Biochemist: The target is a MerR family transcriptional regulator from Nocardia: MEFETLEEWAQRHGRNLKAVRALAARPDFPAPKRPRPRSGSGTPWQEYDSAELDDWLDRWDAARRPEEVTVPDGTDLDEYRALGAIADLIGRARKTVSQYREHFDAHASYEDRGKRRFYRTGDIIDLLNARLGYGRALDPERDRRRHATSED

The starting design is an 89-residue minibinder: SKEEKEFEKEIEDYAQELLEQYKQAVKDAGDKMNIARIKKNIEGMKEGKEDAEEKLKAGENPDENKKQIKALDLNIKFLKELLKEKEAQ

Folding the sequences together gives this model.
């Protein structure tokens, strides 16, 4: 068993200590395993099993994973749309989509119509979902390429 | 031996200081240290004690693990007494 305090665990995961203490108040959160001496004045006095904490966090984060980007049924994914129209289609703020314009310019199919750029809708959806970790869920052949969970 | 008695005092002093710190942490937690939480913490500390006992048998950090076993015994005893008080309310 490897031991750490909530402060050490929060630092190791780059999380705010106040937020971690709120998680620790939950009934399902792991129990402390042993006391730690106060010689590190201001440090938490309880140590936890590091593996148990990490396992709990993995389950917590999995339950809260951001929702996959989807489109309305019947949407023509081969249609070329401006980024603003794509944002409206998926129910996201226009800035949320347009902030990645440079990435989309490098990786998506597009047509320039005057001074406006129109992108293949399916390509933008795939790139947004890839950034979230879902892969290309909107392509039926690619649905089976959704991640198998793997721990190395 | 003189060295053994000095070390036993060192263990006791270490465990008593940790008990005082733990009592203060429980006081600061107030109502959050409810019956369910106390029971869960007793179970967790029993697991920590078992780990220290296994490491001691394996010869791993014997002085540290002896201190931890004593500290856990005192903290578990305190929590069991606290549990009785709250269950009697």
């Amino acid at each position: 068993m490897e031991f750490e305090t909530l402060e050490e665990w929060a630092q190791r995961h780059g999380r705010n200590l106040k937020a971690v203490r709120a998680l620790a108040a939950r009934p399902d959160f792991p129990a402390p395993k042993r006391p730690r001496p106060r010689s590190g004045s201001g440090t938490p006095w309880q140590e936890y099993d590091s593996a148990e904490l990490d396992d709990w966090l993995d389950r917590w984060d999995a339950a809260r994973r951001p929702e996959e980007v989807t489109v309305p049924d019947g949407t023509d994914l081969d249609e070329y749309r401006a980024l603003g129209a794509i944002a409206d289609l998926i129910g996201r703020a226009r800035k949320t989509v347009s902030q990645y314009r440079e990435h989309f310019d490098a990786h998506a199919s597009y047509e320039d119509r005057g001074k406006r750029r129109f992108y293949r809708t399916g390509d933008i959806i795939d790139l947004l979902n890839a950034r979230l970790g879902y892969g290309r869920a909107l392509d039926p052949e690619r649905d089976r390429r959704r991640h198998a969970t793997s721990e190395d | 031996s003189k060295e053994e008695k000095e070390f036993e005092k060192e263990i006791e002093d270490y465990a008593q200081e940790l008990l005082e710190q733990y009592k203060q942490a429980v006081k600061d937690a107030g109502d959050k240290m409810n019956i369910a939480r106390i029971k869960k913490n007793i179970e967790g500390m029993k697991e920590g004690k078992e780990d220290a006992e296994e490491k001691l048998k394996a010869g791993e950090n014997p002085d540290e693990n002896k201190k931890q076993i004593k500290a856990l015994d005192l903290n578990i005893k305190f929590l069991k007494e606290l549990l009785k008080e709250k269950e009697a309310q």

Where do they meet?

Structural biologist: Mostly along a proline-rich stretch of target loops and short strands. Binder helix 1 lies against the target's Pro35, Pro37, Arg38 and Gln46. Helix 2 runs along target residues from Ala25 to Lys33 and reaches Met1 and Phe3, while helix 3 touches the target's Arg34 and Pro35. All the structures and binding outcomes here are predictions, with no measured affinities behind them.

Biochemist: Call the best design so far the template. What does D51L/K55W do to it?

Structural biologist: Predicted binding is far weaker. On binder helix 2, Asp51 and Lys55 hydrogen-bond to the backbone of target Met1, and Asp51 rests against target Met1 and Phe3. The candidate cannot be placed reliably, so its contacts are unknown. Losing those polar side chains is a plausible cause, but neither substitution can be singled out.

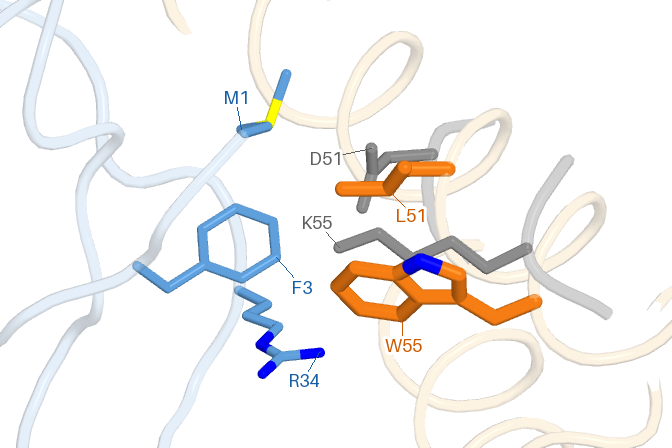
D51L/K55W is shown with old side chains in gray, new ones in orange, and target Met1, Phe3 and Arg34 in blue. The close-ups each come from a single predicted structure, whose polar contacts are dashed; the text goes by what most predictions agree on, which may be fewer bonds.

Biochemist: What about K40L/N41G, on the same helix?

Structural biologist: The calculation strongly disfavors it. Binder Lys40 hydrogen-bonds to the backbone of target Pro27 and Phe29, and binder Asn41 sits against target Pro32. No trustworthy complex emerges after the change. Leucine's side chain cannot donate hydrogen bonds, and glycine tends to loosen a helix, so either could contribute.

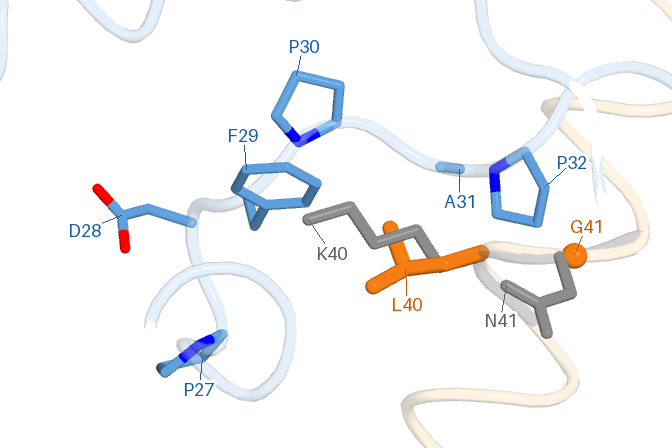
K40L/N41G appears beside the target loop from Pro27 to Pro32.

Biochemist: And Y22L, on helix 1?

Structural biologist: Predicted binding is about the same, so the template stays. Binder Tyr22 leans on target Gln46, which leucine only grazes. That suggests the ring's contact adds little.

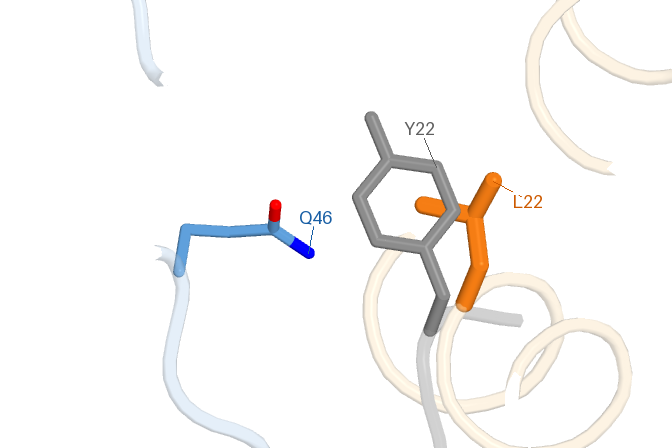
Y22L is shown with target Gln46.

Biochemist: How does K40F fare?

Structural biologist: It comes out far behind in the prediction, with no dependable binding arrangement. This time the loss of binder Lys40 is isolated. Its ammonium group suits backbone carbonyls, and neither phenylalanine nor leucine can replace that chemistry, so I infer that its hydrogen bonds anchor the target loop.

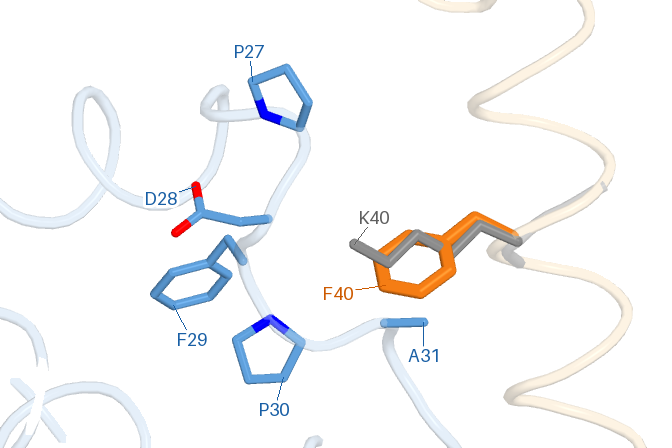
K40F is laid onto the earlier design's pose, beside target Pro27 through Ala31.

Biochemist: What happens with E64Q, on helix 3?

Structural biologist: The prediction hardly moves, and the substitution is not kept. Binder Glu64 only brushes target Arg34, and glutamine makes no lasting contact. The negative charge seems to matter little at this edge.

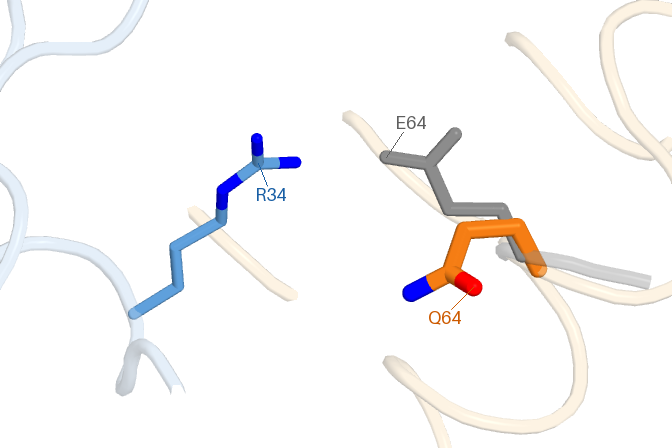
E64Q is shown near target Arg34.

Biochemist: And E17K/M45F?

Structural biologist: This candidate is predicted to bind more tightly and becomes the template. On binder helix 2, Met45 only skims target Pro32, Lys33 and Gln46, whereas Phe45 settles against Pro32, Lys33 and Arg34. On helix 1, Glu17 has no stable contact, and Lys17 just reaches target Arg38. A flat aromatic ring suits proline and the aliphatic parts of long side chains, making Phe45 the likelier contributor, though the pair does not prove it.

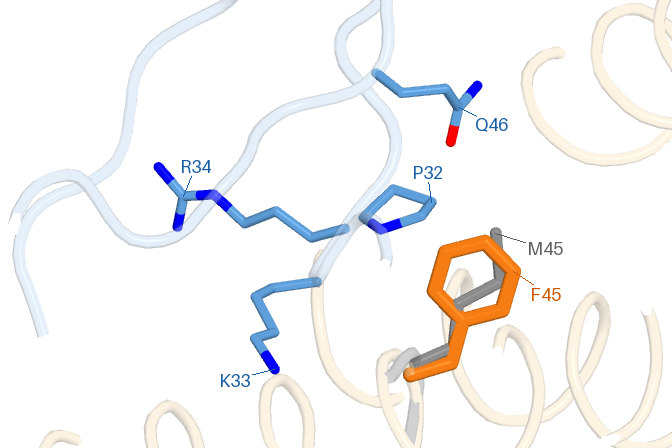
M45F is shown with target Pro32, Lys33, Arg34 and Gln46.

Biochemist: What does L18A/N75T do?

Structural biologist: It comes out level in the prediction and is not carried forward. Binder Ala18 still meets target Pro35 and Pro37, as leucine does, and Thr75 on helix 3 grazes Pro35 much like asparagine. Binder Lys17 and Gln21 gain contact with Pro37, and Lys17 hydrogen-bonds to the backbone of target Arg38, perhaps offsetting the smaller side chain.

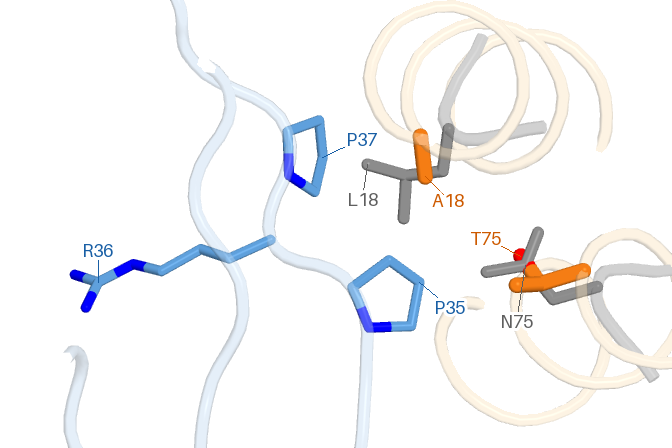
L18A/N75T appears with target Pro35, Arg36 and Pro37.

Biochemist: And L18A/N41H?

Structural biologist: Predicted binding is again essentially unchanged, and the template stands. Binder Ala18 keeps target Pro35 but loses Pro37, while His41 adds target Ala31 to the Pro32 contact that asparagine makes. Binder Arg37 trades its backbone hydrogen bond to target Arg26 for bonds to Pro27 and Phe29. The gains and losses may cancel.

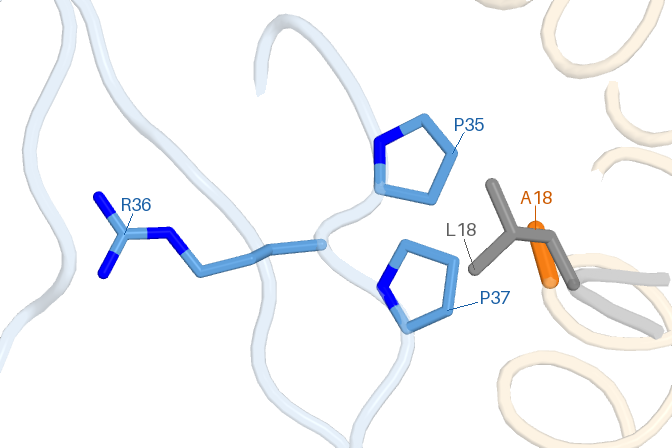
L18A is shown beside target Pro35, Arg36 and Pro37.

Biochemist: What about pairing Y22L/N75T?

Structural biologist: The calculation favors it, and both substitutions join the template. Binder Leu22 lies against target Pro44, where tyrosine meets Gln46, and Thr75 now sits firmly on target Pro35. Binder Lys17 gains target Pro37 and backbone hydrogen bonds to Arg38 and Ser39, although binder Arg37, Asp51 and Leu72 lose their hold on target Arg26, Phe3 and Pro35, respectively. Each substitution also appears in a neutral candidate, so the benefit seems to depend on context.

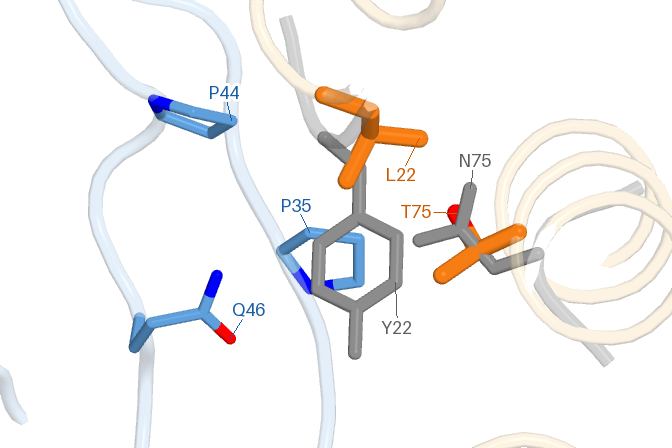
Y22L/N75T is shown with target Pro35, Pro44 and Gln46.

Biochemist: How does L79Y, on helix 3, compare?

Structural biologist: It is expected to be a stronger binder and becomes the template. Neither leucine nor tyrosine here makes lasting contact with the target. Elsewhere, binder Gln24 gains target Thr43, and binder Leu22 eases off target Pro44. The helices may settle differently, but the contacts do not really explain the gain.

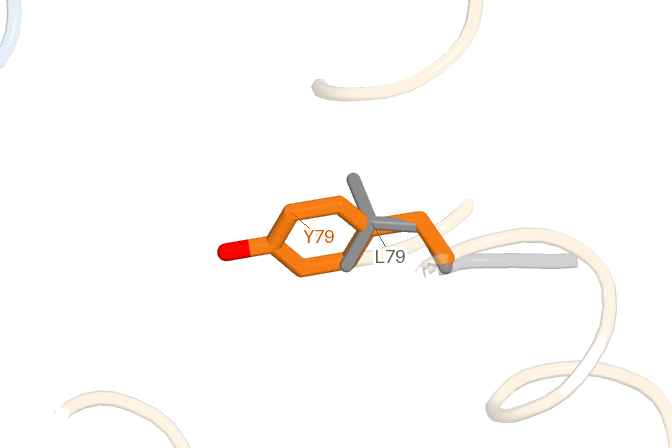
L79Y is shown with no target residue close enough to draw.

Biochemist: And E47D, on helix 2?

Structural biologist: The calculation finds little difference, so the binder keeps Glu47. Both acids form a salt bridge with target Lys33. The shorter aspartate also rests against that lysine and is no longer close to the like charge of target Glu52, without evident benefit.

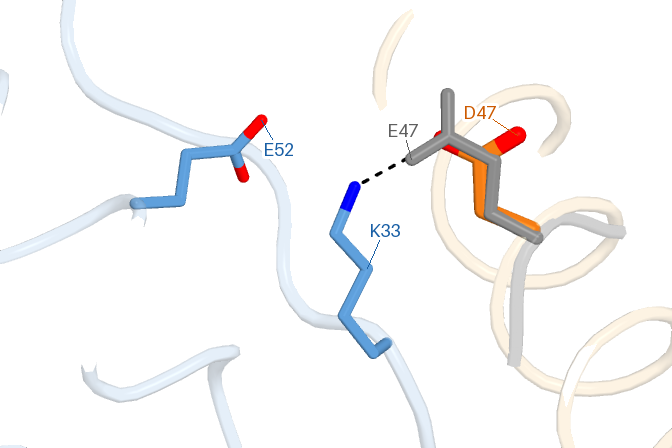
E47D appears with target Lys33 and Glu52.

Biochemist: What comes of F45Y/T75Q?

Structural biologist: It is predicted to bind much more weakly. Binder Tyr45 keeps target Pro32 through Arg34 and hydrogen-bonds to Gln46, but loses phenylalanine's contact with Pro35. Binder Gln75 still meets that proline. On helix 1, Lys17 loses target Pro37 and Ser39, and Gln21 loses its packing against target Arg38. Extra polar bulk may displace that helix, though either substitution could be responsible.

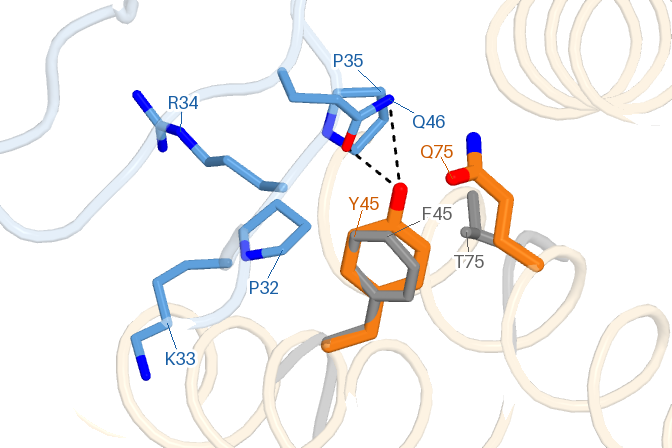
F45Y/T75Q is shown with target Pro32 through Pro35 and Gln46.

Biochemist: And F45Q/D51F?

Structural biologist: This candidate falls far behind in the prediction. Binder Gln45 only skims the target patch from Pro32 to Pro35 that phenylalanine covers. Binder Phe51 touches target Met1 and Phe3 but lacks aspartate's backbone hydrogen bond, and helix 1 loses contacts too. Swapping polar and aromatic character probably mismatches both sites.

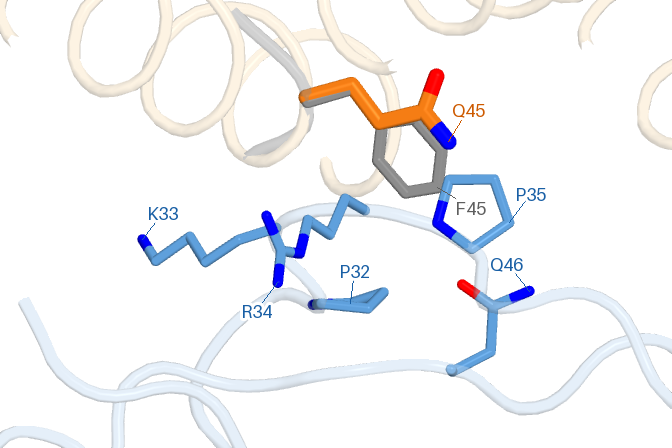
F45Q appears beside target Pro32 through Pro35 and Gln46.

Biochemist: What does D51M do alone?

Structural biologist: Predicted binding is weaker. Binder Met51 lies against target Phe3 in place of Met1, and the hydrogen bonds from binder positions 51 and 55 to the Met1 backbone both disappear. Binder Leu72 regains target Pro35, apparently without compensating. This suggests that a polar grip on the target's N-terminus is worth more than hydrophobic contact with Phe3.

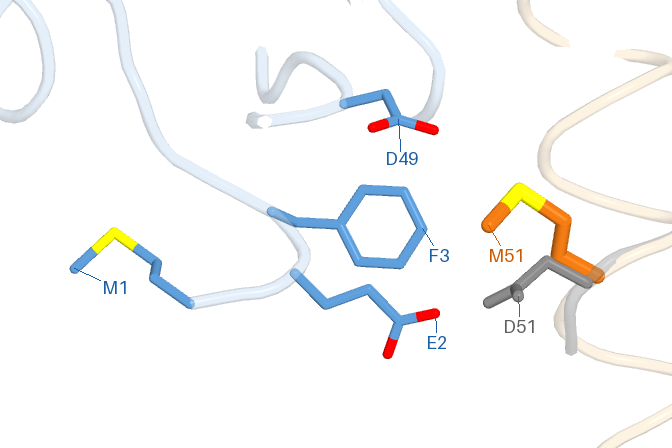
D51M is shown with target Met1, Glu2, Phe3 and Asp49.

Biochemist: How about Q21N/T75I?

Structural biologist: It is disfavored by the calculation. In the template, binder Gln21 reaches into the target loop, touching Pro37, Arg38, Gly42, Thr43 and Pro44 and hydrogen-bonding to the backbone of Arg38 and Gly40. Asparagine, a methylene shorter, keeps only Pro44, and binder Lys17 and Gln24 lose their loop contacts. Binder Ile75 still meets target Pro35, so lost reach is the likelier cause, though it is not isolated.

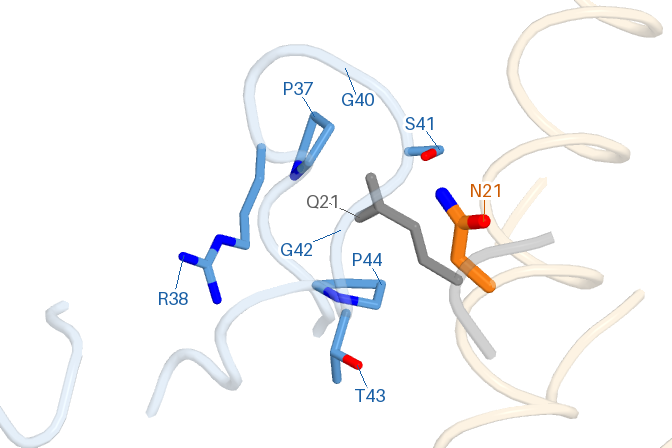
Q21N is shown with target Pro37, Arg38 and Gly40 through Pro44.

Biochemist: And K17R/L22I?

Structural biologist: That is expected to be a weaker binder. Binder Arg17 keeps target Pro37 but lacks lysine's hydrogen bond to the Ser39 backbone. Binder Ile22 presses on target Pro35, which leucine only brushes, and binder Leu18 gains target Arg36. However, binder Gln21 loses target Gly42 and Thr43, and Gln24 also loses Thr43. Even these conservative substitutions seem to shift helix 1 against the loop.

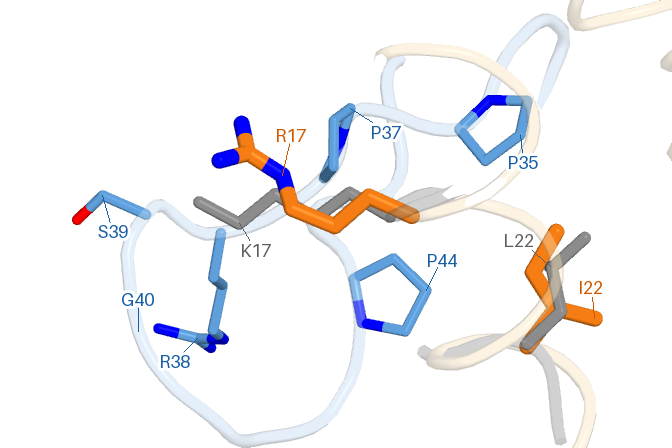
K17R/L22I appears with target Pro35, Pro37 through Gly40, and Pro44.

Biochemist: What happens with D28P/T75L?

Structural biologist: Predicted binding is much weaker. Binder Asp28 grazes target Thr43, while proline makes no stable contact. Binder Leu75 retains target Pro35, but binder Gln21 and Gln24 lose Thr43, and Lys17 loses its bond to target Ser39. Proline lacks a backbone amide hydrogen and may distort helix 1, although the larger leucine could also contribute.

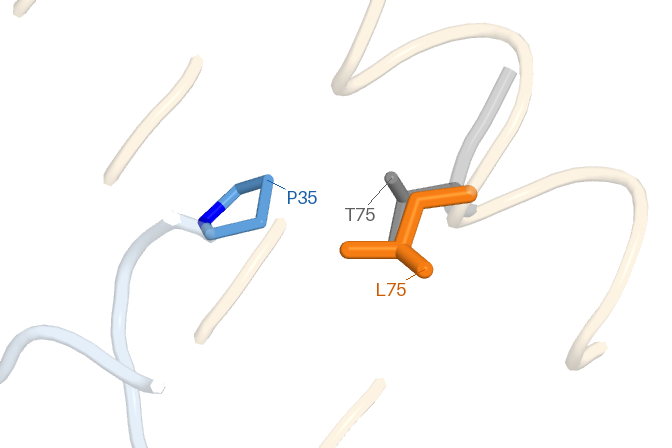
T75L is shown against target Pro35.

Biochemist: And E47M/D51T?

Structural biologist: It comes out behind in the prediction. Binder Met47 touches target Lys33 but cannot form glutamate's salt bridge. Binder Thr51 meets target Phe3 and gives up the hydrogen bond to Met1. Binder Arg37 regains its bond to target Arg26, yet exchanging both acids for packing appears to cost more than it returns.

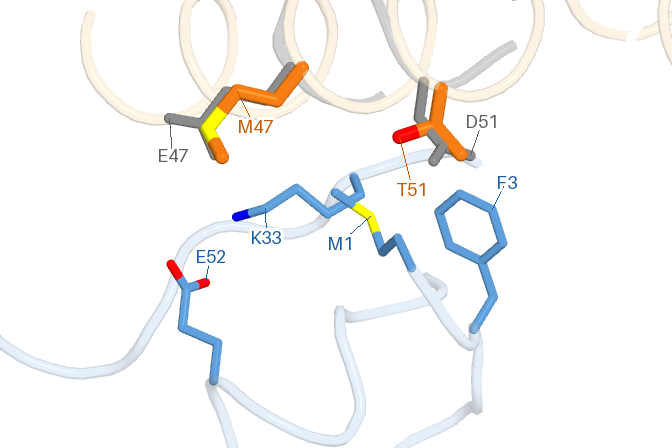
E47M/D51T is shown with target Met1, Phe3, Lys33 and Glu52.

Biochemist: Which design is best overall?

Structural biologist: The template carrying E17K/Y22L/M45F/N75T/L79Y. It is predicted to bind far more tightly than the start, with a confidently modelled interface. Its sequence is: SKEEKEFEKEIEDYAQKLLEQLKQAVKDAGDKMNIARIKKNIEGFKEGKEDAEEKLKAGENPDENKKQIKALDLTIKFYKELLKEKEAQ

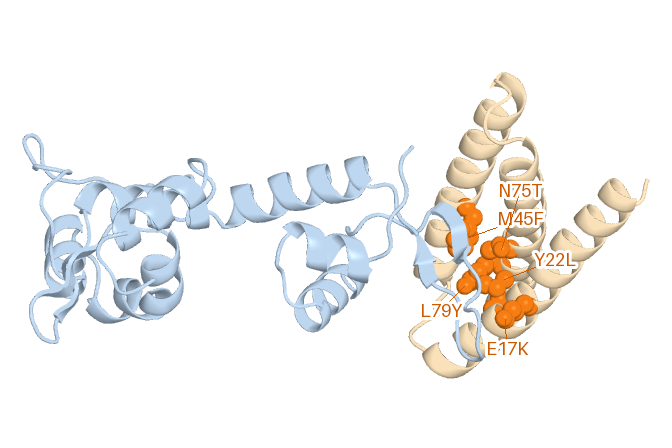
The whole final complex shows the target in pale blue and the binder in pale orange, with side chains that differ from the start as orange spheres.

Biochemist: So what does this target want from a binder?

Structural biologist: The predictions favor polar side chains that reach its exposed backbone, combined with packing along its prolines. On binder helix 2, that means Lys40 for the backbone of target Pro27 and Phe29, Asp51 and Lys55 for target Met1, an acid of either length at position 47 for target Lys33, and Phe45 across target Pro32 to Pro35. On helix 1, Lys17 and Gln21 have the length and hydrogen-bond donors to engage the target loop from Pro37 to Pro44. Binder Leu22 and Thr75 are favored together, and Tyr79 seems to help indirectly.

The calculations argue most directly against hydrophobic replacements for binder Lys40 and Asp51. With less certainty, because the substitutions come in pairs, they also disfavor a more polar residue at binder position 45, a shorter one at 21, glutamine, isoleucine or leucine at 75, and proline in helix 1.